The surface covered by this nanobody, on a B30.2/SPRY domain-containing protein from Clupeocephala, consisted of strands and neighbouring loops, with exposed aromatic rings set among charged side chains. All structures and binding outcomes here are computed predictions, with no assay behind them.

Target: SSEVHLDPETAHPKLMVSPRRDSVAYTDAWQPLPDVPERFDATLNVISLQSFSFGRHYWEIDVTGKTYWELGVTYPSILRKGASEDCWLGRGPESWCVEFFDGEYTAWHGGVPHQLPFTTAFCRIGVLCSFPAGLVTFVEVDRMTPLFSFCAGTFSDRLHLALCPGHNHDGKNA

Starting nanobody: QVQLVESGGGLVQAGGSLRLSCAASGSIFRRGRMGWYRQAPGKQRELVAAITSRGTTTYADSVKGRFTLSRDNAKNTVYLQMNSLKPEDTAVYYCNVRVNGEYWGQGTQVTVSS

Residues are numbered sequentially along each chain, not by an antibody scheme. Initially, the nanobody's V2, I28, N100 and Y103 lay against target W88, and its R31 formed a salt bridge with target E99. Each candidate was made from the best design so far, the incumbent, and compared with it.

The first candidate changed G to L at position 32, S to Y at 53 and N to T at 100. G32 had no steady contact and S53 grazed target F101, while N100, in CDR3, touched target Y68 and W88 and bonded backbone to backbone with target L44. Predicted binding was greatly reduced. No reliable pose emerged, leaving the cause open.

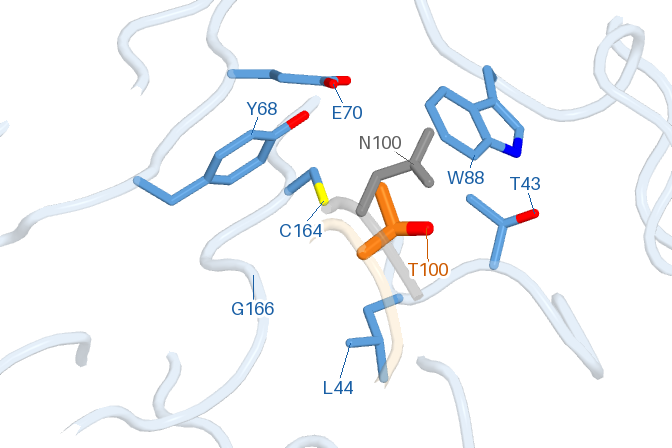
N to T at 100 near target L44, Y68 and W88, with the old side chain gray, the new orange and target residues blue. Each close-up shows one of several predicted models, with close polar atoms joined by dashes; a bond that most other predictions lack is treated as absent in the text.

Next came S to D at position 27, V to Y at 99 and N to F at 100. S27 had no lasting contact; V99 and N100 both touched target Y68. The candidate scored below the incumbent. Its placement was uncertain, though two added rings may have crowded CDR3.

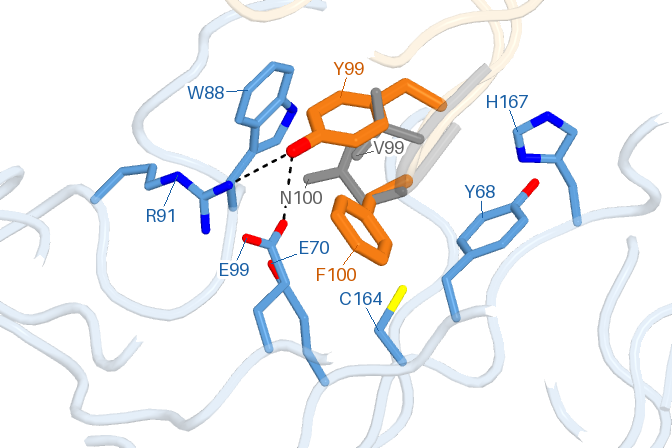
V to Y at 99 and N to F at 100, near target Y68 and W88.

R to A at position 31 and N to S at 100 replaced CDR1's salt bridge partner for target E99 and the asparagine beside target W88. The calculation strongly disfavored the pair and gave no dependable pose. Alanine cannot form that bridge, a plausible cost.

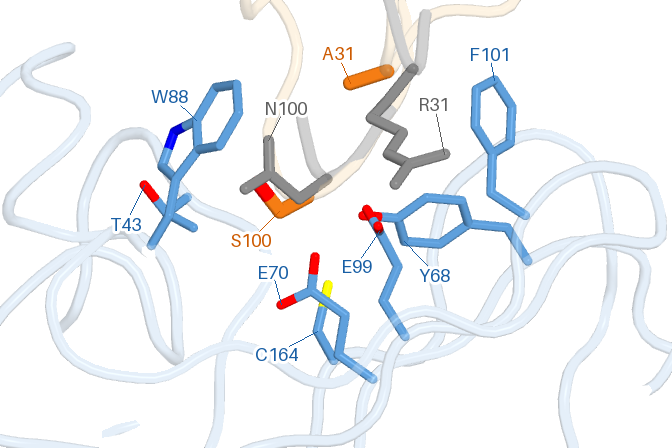
R to A at 31 and N to S at 100, near target Y68, W88 and E99.

G to S at position 26, which had no steady contact, accompanied Y to G at 103. This CDR3 tyrosine rested on target A83 and W88 and hydrogen-bonded to the latter. The candidate came out far behind in the prediction. No pose was settled, but losing the ring was a likely factor.

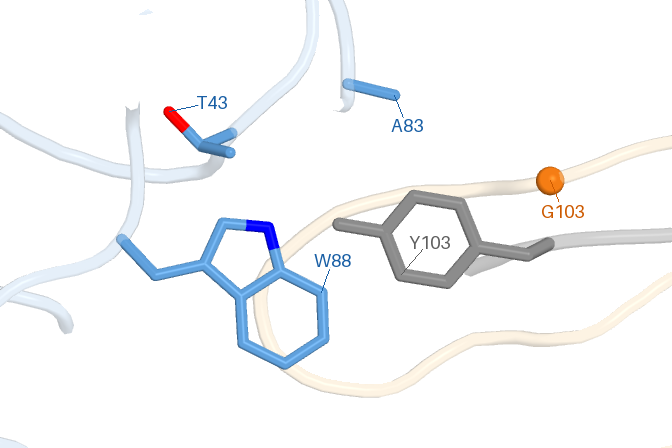
Y to G at 103, near target A83 and W88.

T to I at position 52 and E to N at 102 altered a CDR2 residue without steady contacts and a CDR3 residue that brushed target H167. A weaker binder was expected. The pose was uncertain, and such sparse contacts offered no explanation.

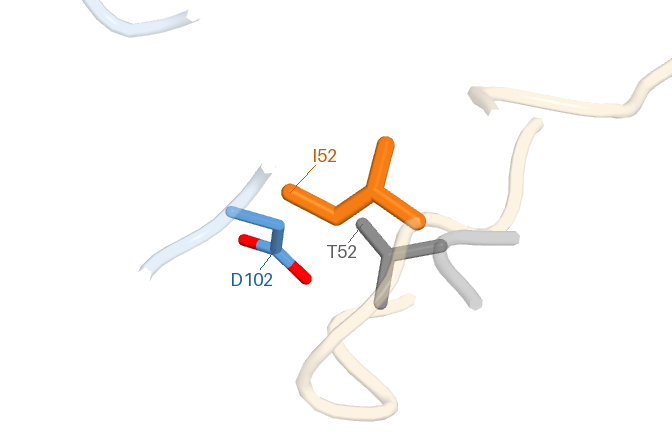
T to I at 52 near target D102, with the variant laid onto the earlier pose.

Another candidate combined S to T at position 27, R to L at 33 and Y to N at 103. S27 lacked a partner, R33 skimmed target H169, and Y103 met target A83 and W88. It scored far below the incumbent, with no trustworthy pose. The missing tyrosine was again a suspect.

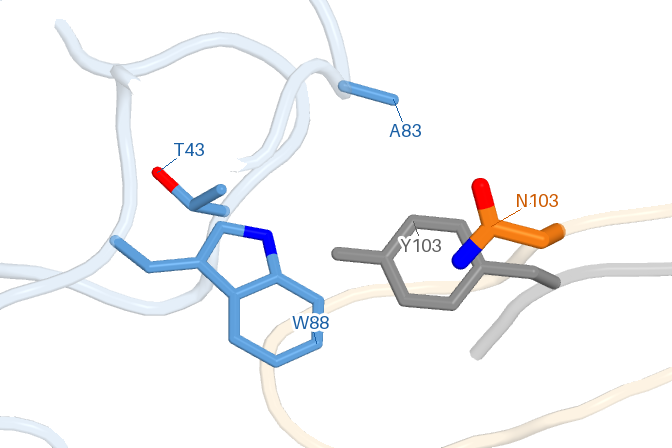
Y to N at 103, near target A83 and W88.

S to G at position 27, still without a partner, was paired with R to T at 98, which leaned on target H167. Predicted binding improved, and this became the incumbent. G27 grazed target E85 and T98 kept the histidine contact, suggesting that a long, positive side chain was unnecessary there.

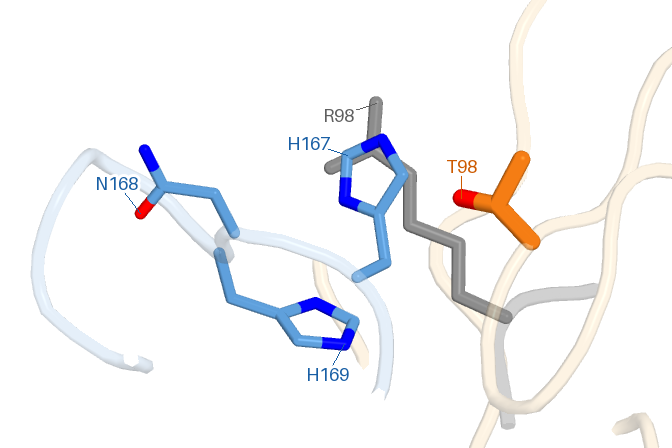
R to T at 98, beside target H167 and H169.

R to E at position 33 and V to G at 99 followed. R33 now lay on target H167 and H169; V99 touched target Y68 and shared a backbone hydrogen bond with H167. The calculation favored the pair, and both were carried forward. G99 kept the backbone bond, while E33 sat near the like charge of target D170. New hydrogen bonds joined V2 to target A83, G27 to target E85 and N100 to target E70, although S53 left target F101. Glycine may have let the loops settle more closely.

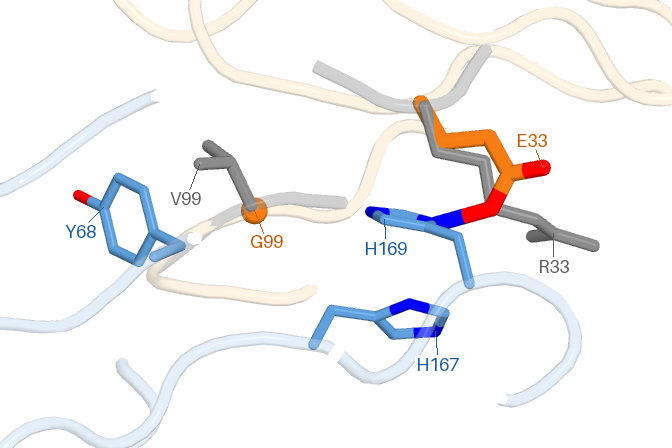
R to E at 33 and V to G at 99, near target Y68, H167 and H169.

G to Q at position 26 and G to E at 99 replaced glycines that, respectively, brushed target E85 and bonded to the backbone of target H167. Predicted binding was sharply reduced. No clear pose resulted; position 99 perhaps had little room for glutamate.

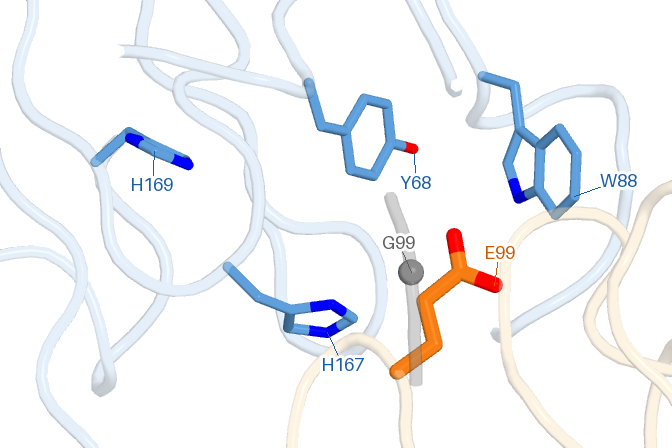
G to E at 99, near target Y68, W88 and H167.

R to K at position 31 came with T to L at 58. R31 touched target F101 and bridged to target E99, close to the positive target R91; T58 barely reached target D170. The candidate came out behind in the prediction. K31 kept the bridge and packing, L58 grazed target H169, and Y103 lost a contact with target A42. Positive charge alone may not have matched arginine's flat, hydrogen-bonding tip.

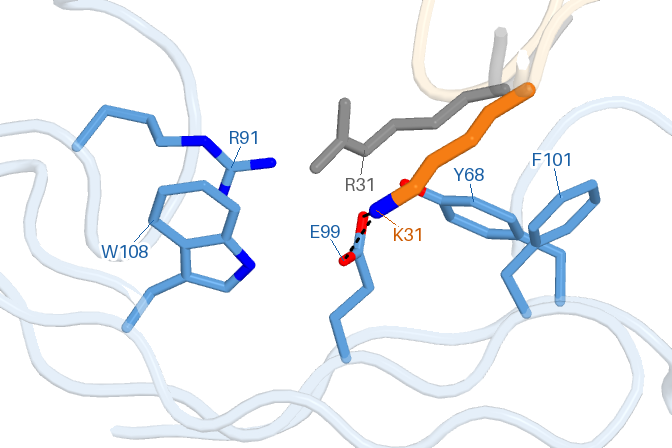
R to K at 31, among target R91, E99 and F101.

The next mutations were G to V at position 27, E to H at 33 and Y to R at 103. G27's backbone bonded to target E85, E33 neighboured target D170, and Y103 contacted target A42, A83 and W88. A much weaker binder was expected. V27 met target W88, H33 met target H169, and R103 held target A83 but not W88. CDR2 gained contacts, yet V2 and E102 lost backbone bonds to target A83 and A42, probably a poor exchange.

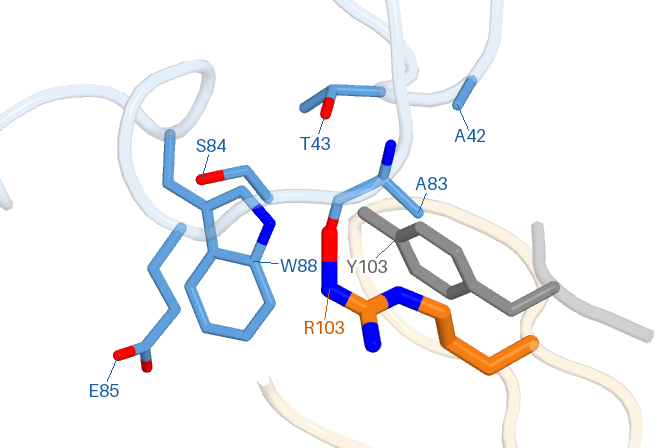
Y to R at 103, near target A42, A83 and W88.

E to Y at position 33 and T to V at 58, both near target D170, joined N to V at 100, whose amide bonded to target E70. The calculation heavily disfavored them. Y33 reached target F101 and H169, and V58 changed little. V100 retained target L44 and W88 but lost Y68 and E70, which may have outweighed the added packing.

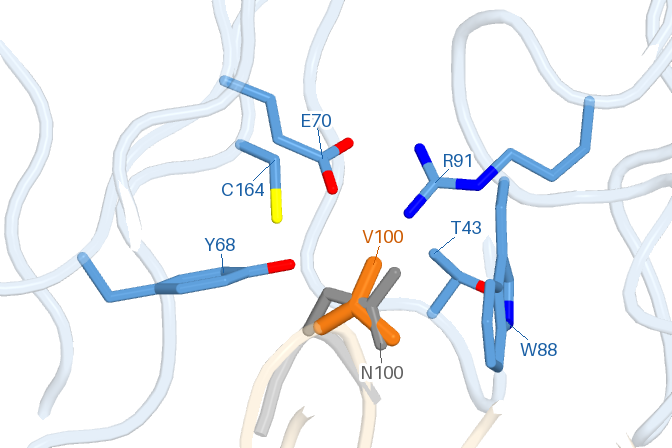
N to V at 100, near target Y68, E70 and W88.

In CDR1, I to F at position 28 and R to I at 30 replaced residues that rested on target W88 and brushed target F101, respectively. This candidate scored below the incumbent. F28 contacted target E85, R91 and G111 instead, and I30 had no steady partner. Although R31 gained a bridge to target E104, leaving the tryptophan probably cost more.

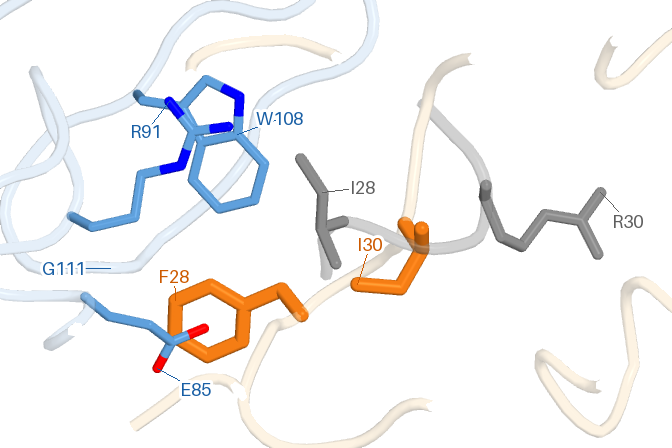
I to F at 28 and R to I at 30, near target E85, R91 and G111, with the old binder laid onto the new pose.

R to Y at position 54 changed CDR2's salt bridge partner for target D102, while T to Q at 98 and G to V at 99 changed residues touching target H167. Predicted binding was reduced. Y54 and Q98 hydrogen-bonded to their predecessors' partners, and V99 regained target Y68. However, the bridge was gone, as were the bonds from G27 to target E85 and N100 to target E70. The latter two had arrived with G99, hinting that valine shifted the fit.

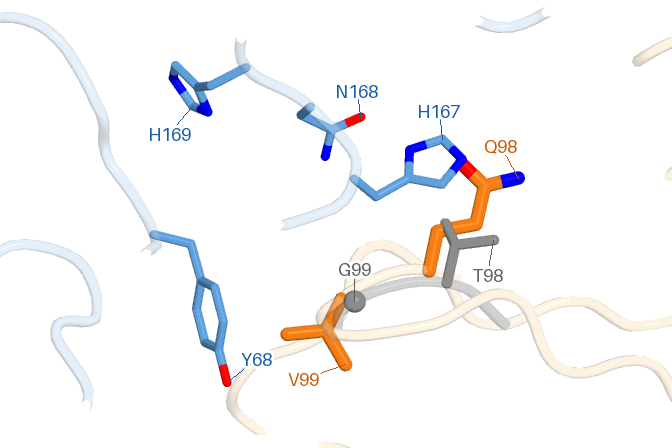
T to Q at 98 and G to V at 99, near target Y68 and H167.

G to D at position 27 was tested with G to R at 101 and E to L at 102. G27 bonded to target E85, G101 skimmed target residues 42 to 44, and E102 bridged to target K14 and bonded to the backbone of target A42. The candidate fell far behind in the prediction, without a credible pose. Charge repulsion, crowding and the lost bridge were all possible causes.

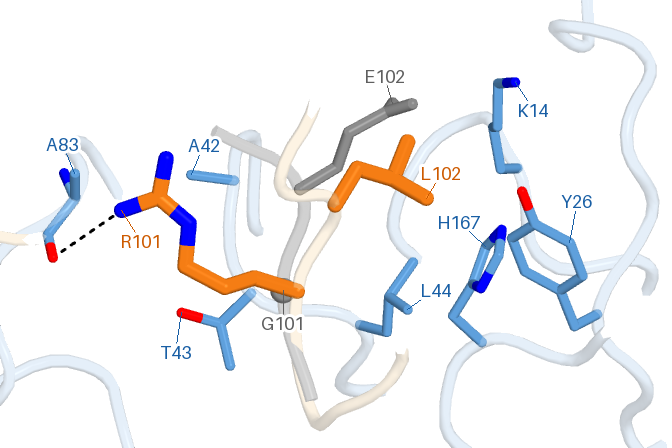
G to R at 101 and E to L at 102, near target K14, A42 and L44.

G to F at position 27, R to Q at 31 and T to S at 58 altered the residues facing target E85, E99 and D170, respectively. This was expected to be a far weaker binder. F27 lay on target E85 and W88, Q31 hydrogen-bonded to target Y68 and E99, and S58 lost contact. Neutral bonds apparently did not replace the salt bridge, though the other mutations may have contributed.

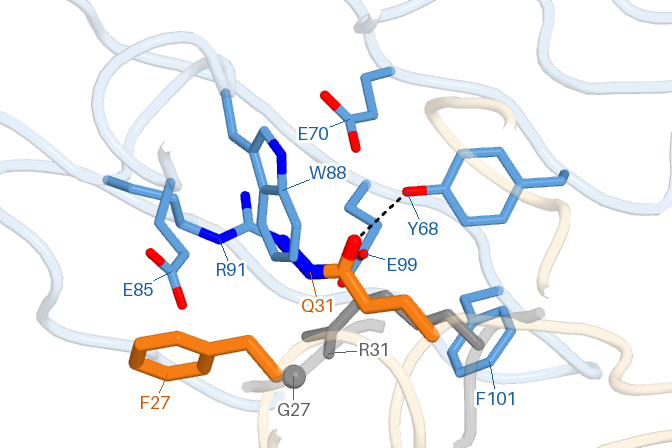
G to F at 27 and R to Q at 31, near target E85, W88 and E99.

R to K at position 31 returned alongside Y to H at 103, changing the partners of target E99 and W88. Predicted binding was severely reduced. K31 only grazed target F101, and H103 barely met target A83 and W88. E102 gained bonds to target Y26 and H167 but lost its bond to A42. Disturbing both anchors probably loosened the interface.

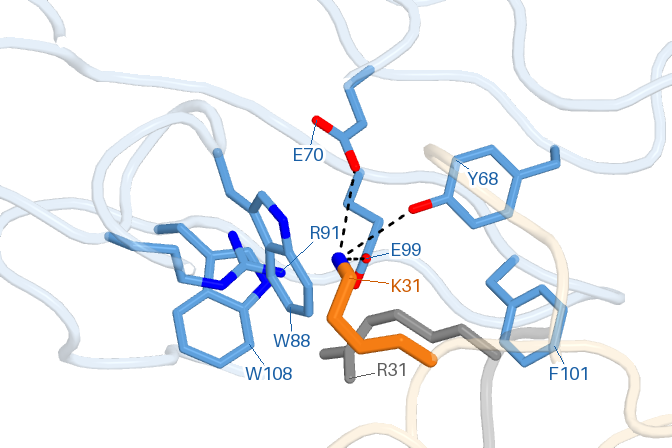
R to K at 31, near target R91, E99 and F101.

G to N at position 27, N to P at 100 and E to D at 102 replaced residues bonded, respectively, to target E85, target L44 and E70, and target K14 and A42. The candidate came out ahead in the prediction and became the incumbent. N27 hydrogen-bonded to target E85 and touched W88. P100 kept target L44, Y68 and W88, and the nanobody's D102 kept both its partners, though the bonds to target E70 and H167 disappeared. Proline may have stiffened CDR3 in a suitable shape, but no mutation was tested alone.

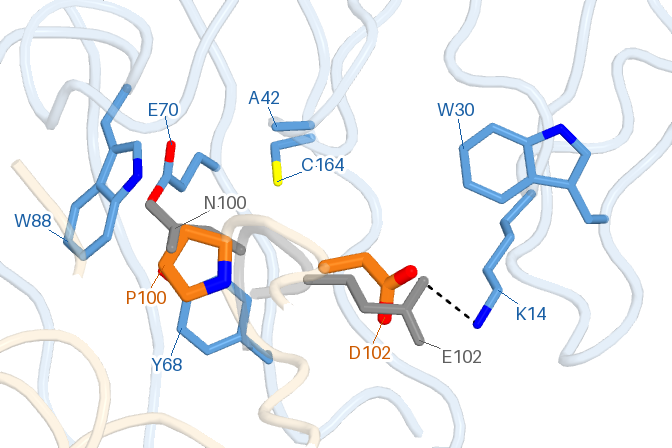
N to P at 100 and E to D at 102, near target K14, A42, Y68 and W88.

That design was the best overall, carrying N27, E33, T98, G99, P100 and D102. It scored far above the start, with a moderately confident predicted interface.

Final nanobody: QVQLVESGGGLVQAGGSLRLSCAASGNIFRRGEMGWYRQAPGKQRELVAAITSRGTTTYADSVKGRFTLSRDNAKNTVYLQMNSLKPEDTAVYYCNVTGPGDYWGQGTQVTVSS

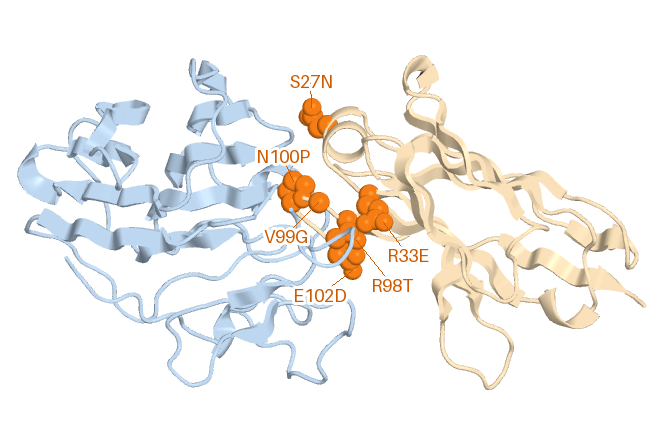
The final complex, target pale blue and nanobody pale orange, with side chains that differ from the start as orange spheres.

Since mutations always came in groups, individual preferences remained inferences. The predictions favored surrounding target W88 with the nanobody's N27, I28, R31, P100 and Y103, and preserving backbone bonds to target A42, L44 and A83. They also favored complementary charges: arginine at 31 for target E99, arginine at 54 for target D102, and an acid at 102 for target K14. Near target H167, compact threonine at 98 and glycine at 99 fared best. Every candidate that replaced R31 or Y103 was disfavored, as were those adding aromatic rings at 27, 28, 99 or 100, even when they made new contacts.